# Fitting a nanobody to a bacterial DUF192 protein

The target is a bacterial protein containing a DUF192 domain. The binding site combines a phenylalanine-rich helical stretch, which also carries arginines, with neighbouring loops that offer both greasy side chains and hydrogen-bonding groups.

Target sequence: MAKLINERTNQVILEDLRIAETFFSRFRGLMGVKSIPENSGLMITPCNSVHCFFMKFPIDVIFLDKENRVVHIMDSVKPGSISPIVRKAKYVIEANAYILNEKLQIGDKLIFNN

The binder is a 122-residue nanobody that starts as: QVQLQESGGGLVQAGGSLRLSCAVSGSTSNVGMTGWYRQAPGKQREFVASILFDGETYYRDSVKGRFTISRDNAKNTVYLQMNSLKPEDTAVYYCNALAPNEGGGYRFALYWGQGTQVTVSS

Here is the predicted structure of the unmutated complex.
């Protein structure tokens, strides 16, 4: 588990970041989960498009390139949809709605600190 | 690619039962979920039931307790057991699957069967 830090602001964005790397954990994501702690998140890697089937609470999704830069942000993702492909993205981070978009902007570089 | 073929539709009296089958073929090792949608004439296609890779199931509220989705992994077949059928269940039933795109991206795609007609008479 890791902390997620914005390099530009030196702000801790998430206190507890978990990782989904297997096909089925990446597919599962946060499906059916009723809630997560406010400062927790899930990294899904590799990933350049998300599905939102059976989501039970609102989330923000950020898409990151191989250099850990934010290349796309989706706020308050609509249930039951599949996102467009984000061609530059190599992974995504999901968190509670209104956490990521308030602390990040496109182009920000993220740091992972154990 | 994933290919889907439905069977088991037909005409049944209200209160009766049918079992739909969806044979799943092609690149089946990474199917995240398989499910059923339905579409009545003049209406939008609506969710009915899904079964995930780990066996967890989801149902439309109006079919809970009457419909059961299940999977036979040996046959790569998903079933929808439909009991206590009502005239409002009349629709074309489509099997679908959410699985990786064969184009080498990390994207999930929806694959659809051709549909099977279910008609429930009063």
């Amino acid at each position: 588990m890791a902390k997620l830090i914005n390099e530009r602001t030196n702000q801790v964005i998430l206190e507890d970041l978990r990782i989904a790397e297997t096909f089925f954990s990446r597919f599962r994501g946060l499906m059916g989960v009723k809630s997560i702690p406010e400062n927790s998140g899930l990294m899904i890697t590799p990933c350049n498009s998300v599905h939102c089937f059976f989501m039970k609470f609102p989330i923000d999704v950020i898409f990151l390139d191989k250099e850990n830069r934010v290349v796309h942000i989706m706020d308050s993702v609509k249930p039951g949809s599949i996102s467009p492909i984000v061609r530059k993205a190599k992974y995504v981070i999901e968190a509670n709605a209104y956490i990521l978009n308030e602390k990040l902007q496109i182009g920000d570089k993220l740091i992972f600190n154990n | 690619q994933v290919q889907l073929q439905e069977s088991g539709g037909g005409l049944v009296q209200a209160g009766g039962s049918l079992r739909l089958s969806c044979a799943v073929s092609g690149s089946t090792s990474n199917v995240g979920m398989t499910g059923w949608y339905r579409q009545a004439p003049g209406k939008q296609r609506e969710f009915v039931a899904s079964i995930l890779f780990d066996g967890e199931t989801y149902y439309r509220d109006s079919v809970k307790g009457r419909f059961t989705i299940s999977r036979d992994n040996a046959k790569n077949t998903v079933y929808l057991q439909m009991n206590s059928l009502k005239p409002e269940d009349t629709a074309v039933y489509y099997c679908n699957a959410l699985a990786p795109n064969e184009g080498g991206g990390y994207r999930f795609a929806l694959y659809w069967g051709q549909g099977t007609q279910v008609t429930v008479s009063s």

Residues are numbered sequentially along each chain, not by an antibody scheme. Every structure and binding effect here is computed rather than measured. Each variant is built on, and compared with, the best design so far, called the working design.

## G32T, F53V and L98F

In the binder, G32 in CDR1 grazes target F23 and F27, F53 in CDR2 lies against target F24, F27 and R28, and L98 in CDR3 meets target F27, H51 and F53. Do G32T, F53V and L98F together improve predicted affinity?

No, it drops, and the variant is set aside. No reliable pose emerges, and the three changes cannot be judged separately.

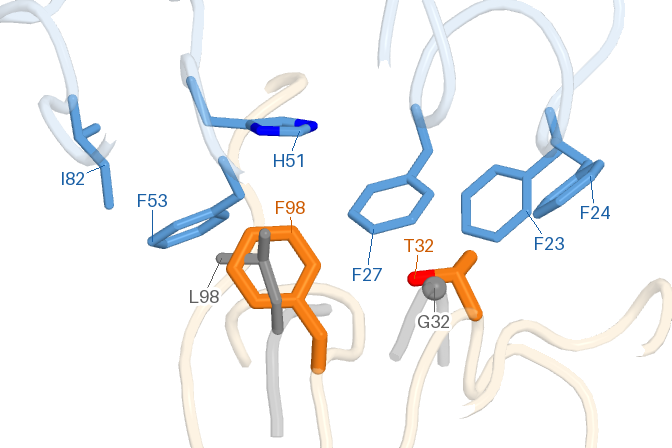
Binder changes L98F and G32T near target F23, F27, H51 and F53, with old side chains gray, new ones orange and target residues blue. These views use one predicted model apiece and draw its polar contacts as dashes; the text counts only contacts that most of the models share.

## F53Y

This change adds a hydroxyl to the binder ring that rests on target F24, F27 and R28. Is F53Y predicted to bind better, worse or the same?

Better, and it joins the working design. Tyrosine keeps the same partners. It probably preserves the aromatic packing while offering a polar tip suited to the arginine's surroundings.

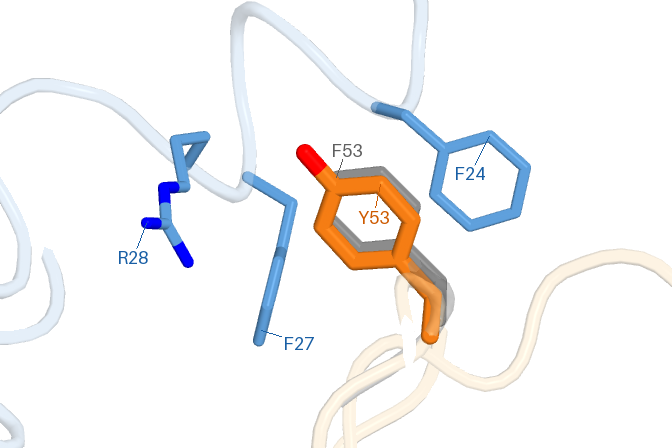
Binder F53Y beside target F24, F27 and R28.

## F108Q

Binder F108, in CDR3, sits against target F23, F27 and H51. Does F108Q impair modelled binding?

Yes, so F108 stays. Glutamine only skims target F23, F27 and I82, and binder R107 loses hydrogen bonds to target S49 and the S83 backbone. A flexible, polar side chain seems a poor substitute for a ring in this aromatic patch.

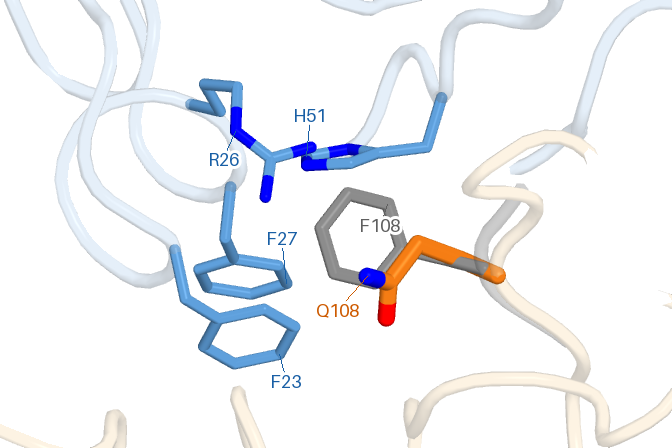
Binder F108Q with target F23, R26, F27 and H51.

## P100M

Binder P100, also in CDR3, touches target F23. Would P100M compromise the predicted hold on the target?

Unlikely; the hold is expected to tighten, and the change is kept. Methionine reaches target R26 and F27 as well as F23, so its longer, flexible side chain probably covers the helix better. Binder Y53 and N101 gain hydrogen bonds to target R28 and R26 respectively, although binder R107 lets go of target S49.

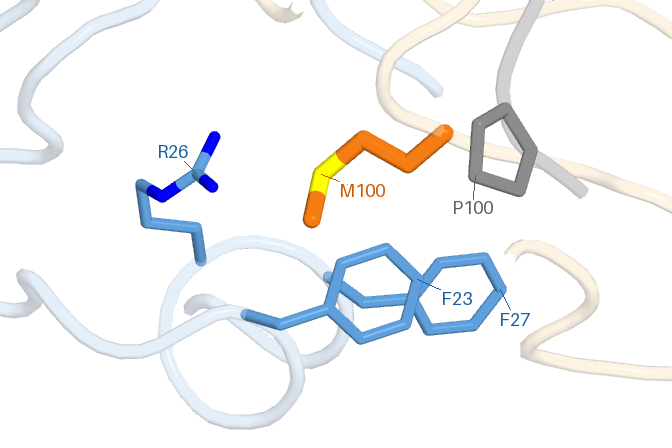
Binder P100M next to target F23, R26 and F27.

## M33Y

Binder M33, in CDR1, nestles among target F27, M31, F53 and F54. Does the M33Y variant gain or lose predicted affinity?

It loses a great deal and is discarded. The model finds no convincing pose. A rigid, polar-tipped ring may be too bulky for this hydrophobic cluster.

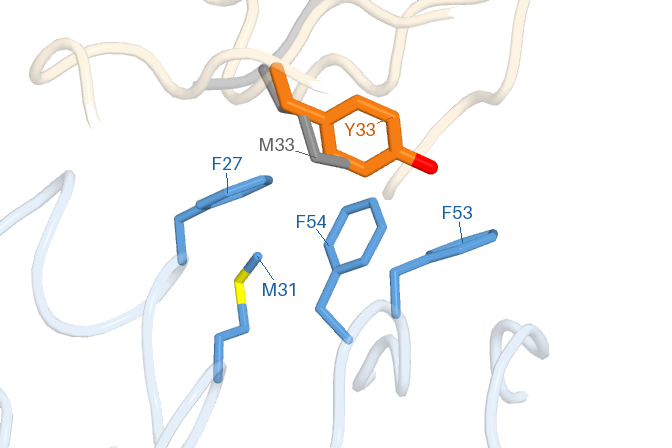
Binder M33Y amid target F27, M31, F53 and F54.

## M33L

Here leucine replaces the same methionine, between target F27, M31, F53 and F54. Does M33L improve computed affinity?

No, it holds about steady, and the working design keeps M33. Leucine meets the same partners, suggesting that either medium-sized aliphatic side chain fits. Binder L52 and Y58 gain packing on target F27 and M31 respectively, perhaps offset by lost hydrogen bonds to target R26 and R28.

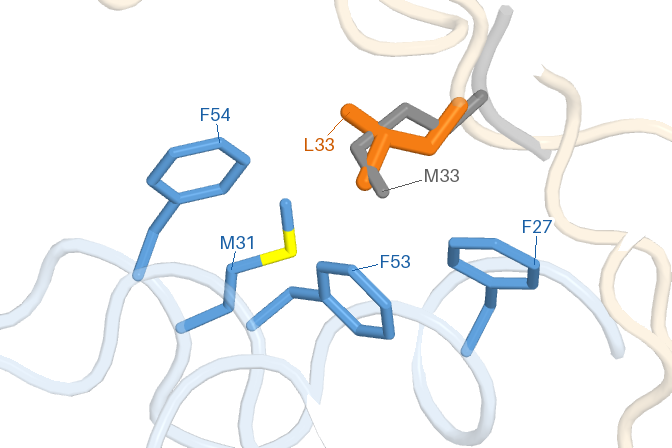
Binder M33L amid target F27, M31, F53 and F54.

## L110Y

Binder L110, late in CDR3, leans on target F53. Is L110Y better, worse or the same for predicted binding?

Much worse, so leucine remains. Tyrosine still touches target F53, but binder N101 and G105 lose their hydrogen bonds to target R26, with G105 bonding to target N48 instead. The larger ring may push the loop out of place.

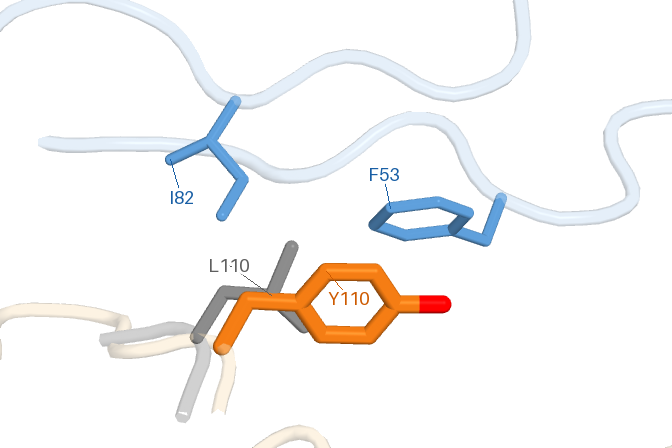
Binder L110Y near target F53 and I82.

## M33L, E102G and R107S

Binder M33 contacts target F27, M31, F53 and F54. In CDR3, E102 has no lasting partner and R107 rests on target I85. Do M33L, E102G and R107S together impair predicted binding?

No, they improve it, and all three are carried forward. L33 keeps methionine's partners, G102 still makes no lasting contact, and S107 adds a hydrogen bond to target N48 while staying on I85. Since M33L alone is about neutral, the CDR3 changes may matter more, but neither is tested alone.

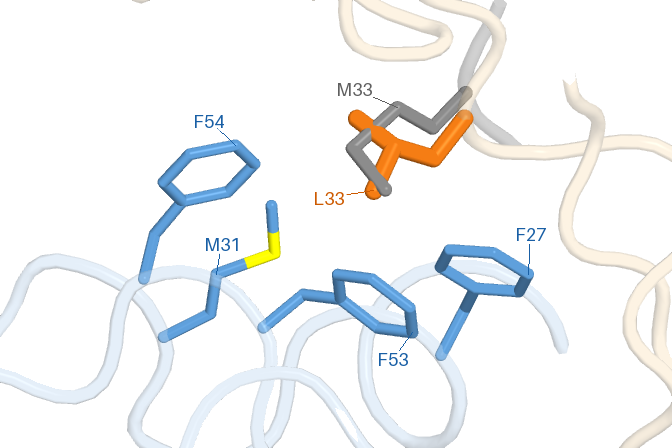
Binder M33L, one of this variant's changes, with target F27, M31, F53 and F54.

## A109Y

Binder A109, in CDR3, only brushes target I82. Would A109Y loosen the modelled hold?

Yes, probably, and it is not kept. Tyrosine settles on target I85, while binder L98 and L110 pick up target I82. These added contacts do not explain the decline.

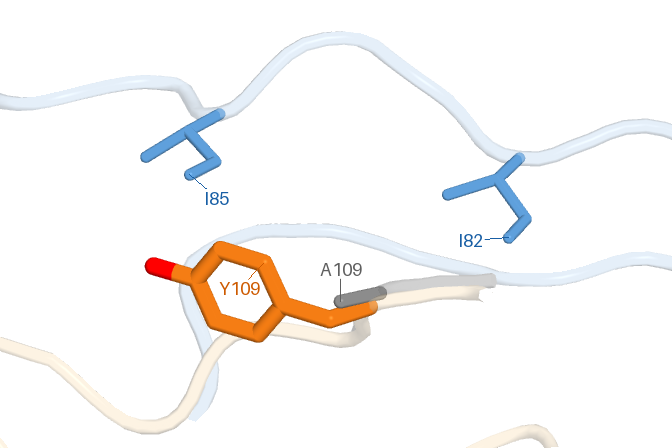
Binder A109Y beside target I82 and I85.

## G32S, Y58H and L98F

Binder G32 grazes target F27, Y58 in CDR2 covers target M31 and F54, and L98 meets target F27, H51 and F53. With G32S, Y58H and L98F, does predicted affinity rise or fall?

It falls sharply, with no trustworthy pose, and the variant is dropped. L98F also appears in the earlier unsuccessful trio, but both sets replace G32 too, so the cause stays open.

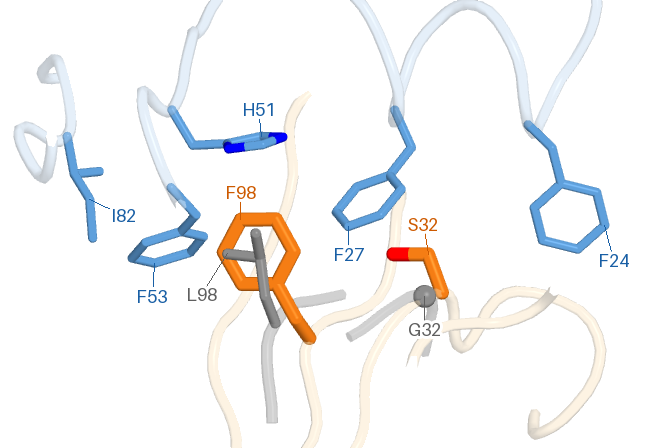
Binder L98F and G32S with target F24, F27, H51, F53 and I82.

## M100P

Binder M100 spans target F23, R26 and F27. Does restoring proline with M100P improve predicted affinity?

No, it drops steeply, and methionine stays. Proline reaches only target F23. Binder G105 loses its hydrogen bond to target R26, and binder Y106 and S107 lose theirs to target N48. Methionine thus appears to support the loop's wider fit as well as covering the helix.

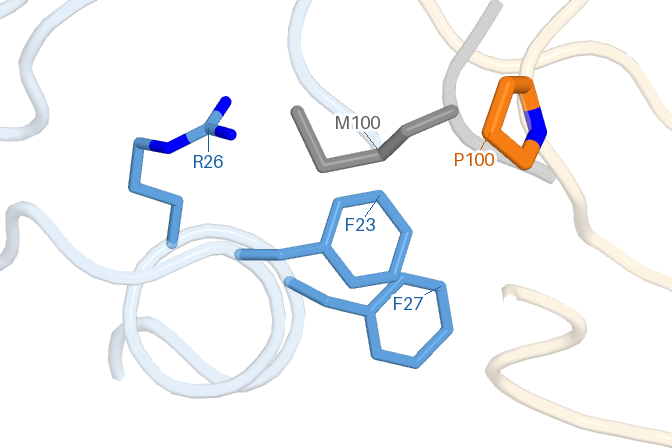
Binder M100P next to target F23, R26 and F27.

## G32V

Binder G32 has no side chain and makes only glancing contact with target F27. Is G32V expected to bind better, worse or the same?

Worse, so glycine is retained. Valine does pack against target F23 and F27, but binder L33 loses target M31, and binder Y53 loses both its packing on target R28 and its hydrogen bond to the F24 backbone. The added bulk seems to displace better contacts.

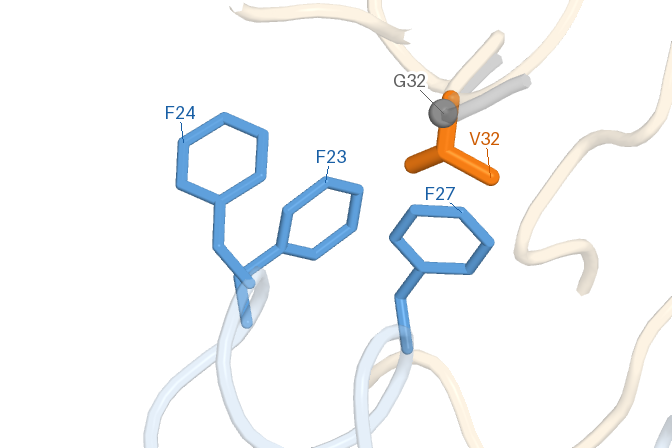
Binder G32V near target F23, F24 and F27.

## G32I

Isoleucine now takes the place of the binder glycine that skims target F27. Does G32I impair computed binding?

Yes, severely, and it is rejected. No dependable pose is found. Together with valine, this suggests little room here, or a backbone shape that favors glycine.

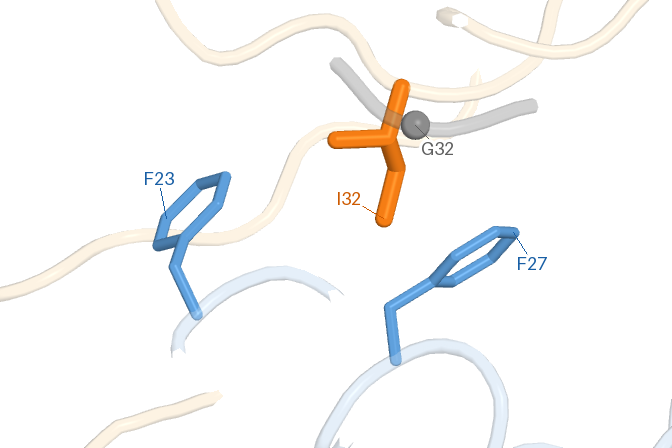
Binder G32I near target F23 and F27.

## N30G

Binder N30, in CDR1, lightly touches target F23 and F27. Would N30G compromise the predicted hold?

Unlikely; the hold probably tightens, and G30 enters the working design. Glycine makes the same faint contacts, so these do not explain the gain. Extra backbone freedom in CDR1 is one possibility.

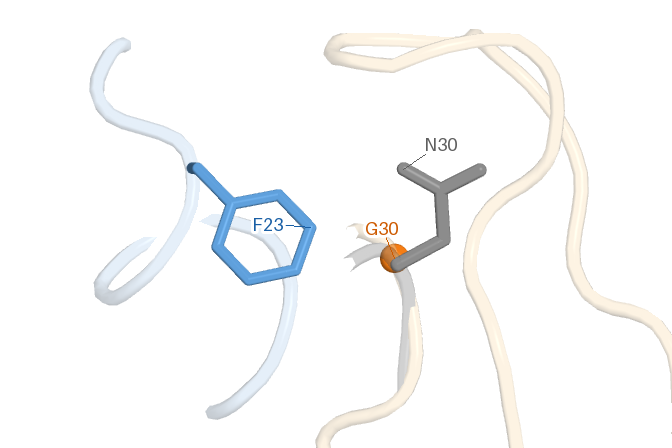
Binder N30G beside target F23.

## A109Y alongside G30

Binder A109 still just brushes target I82, but the working design now carries G30. Does A109Y gain or lose predicted affinity here?

Neither to any clear degree, so alanine stays. Tyrosine again rests on target I85. That extra contact brings no predicted benefit in either background.

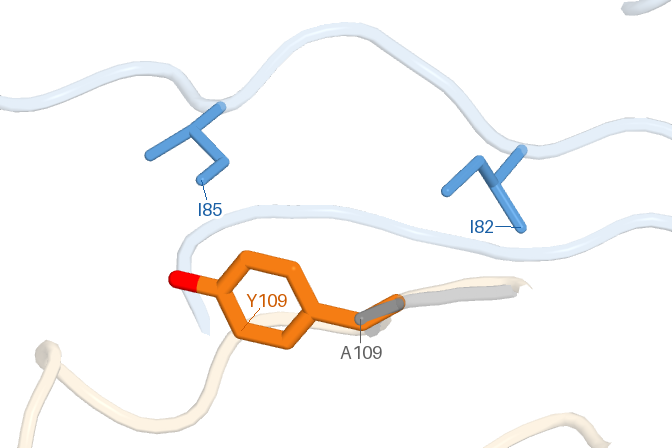
Binder A109Y with target I82 and I85.

## E56Q, S107A and L110I

Binder E56, in CDR2, forms a salt bridge with target R28. Binder S107 hydrogen-bonds to target N48 and touches I85, while L110 leans on target F53. Do E56Q, S107A and L110I improve modelled affinity?

No, it drops heavily, and none is kept. Q56 hardly reaches target R28, A107 bonds to target N48 through its backbone, and I110 meets target F53 and I82. Binder G105 and F108 lose backbone hydrogen bonds to target R26 and S49 respectively. Losing the salt bridge and the serine hydroxyl could both hurt, but the effects cannot be separated.

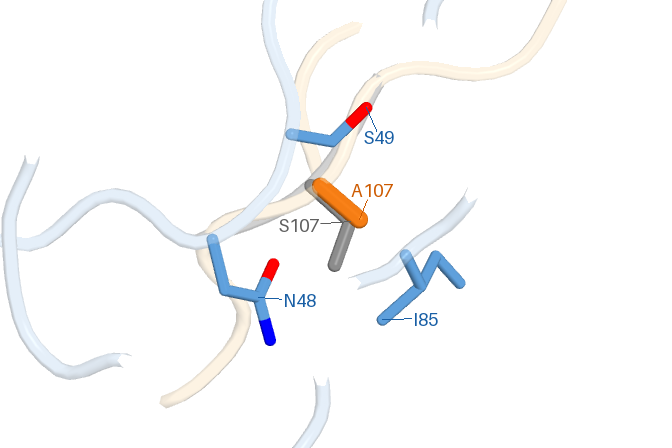
Binder S107A, one of this variant's changes, with target N48, S49 and I85.

## The best design

The best design carries N30G, M33L, F53Y, P100M, E102G and R107S. It is predicted to bind far better than the start, with moderate confidence in the modelled interface.

Its sequence is: QVQLQESGGGLVQAGGSLRLSCAVSGSTSGVGLTGWYRQAPGKQREFVASILYDGETYYRDSVKGRFTISRDNAKNTVYLQMNSLKPEDTAVYYCNALAMNGGGGYSFALYWGQGTQVTVSS

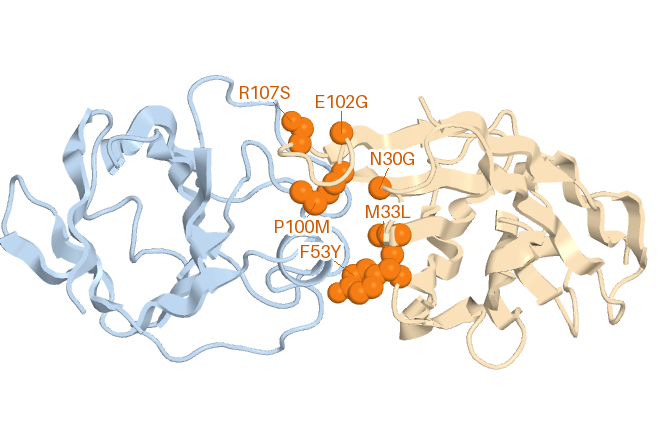
The whole final complex, with the target pale blue, the binder pale orange and side chains that differ from the start as orange spheres.

## What this target wants

The predictions favor hydrophobic coverage of target F27, F53 and their neighbours. On the binder, that means leucine or methionine at 33, tyrosine at 53, methionine at 100 and phenylalanine at 108. Binder L98 and L110 complete this core, while F47, S50 and Y58 cover target F54.

Around the core, the favored design pairs acidic binder D54 and E56 with target R28. Its CDR3 hydrogen-bonds to target R26, N48 and S49 through the backbone and the small S107 side chain, although the charges and the serine are never tested singly.

In CDR1, the predictions favor glycine at binder positions 30 and 32. They argue against valine or isoleucine at 32, tyrosine at 33 or 110, proline at 100 and glutamine at 108, and find nothing to gain from tyrosine at 109.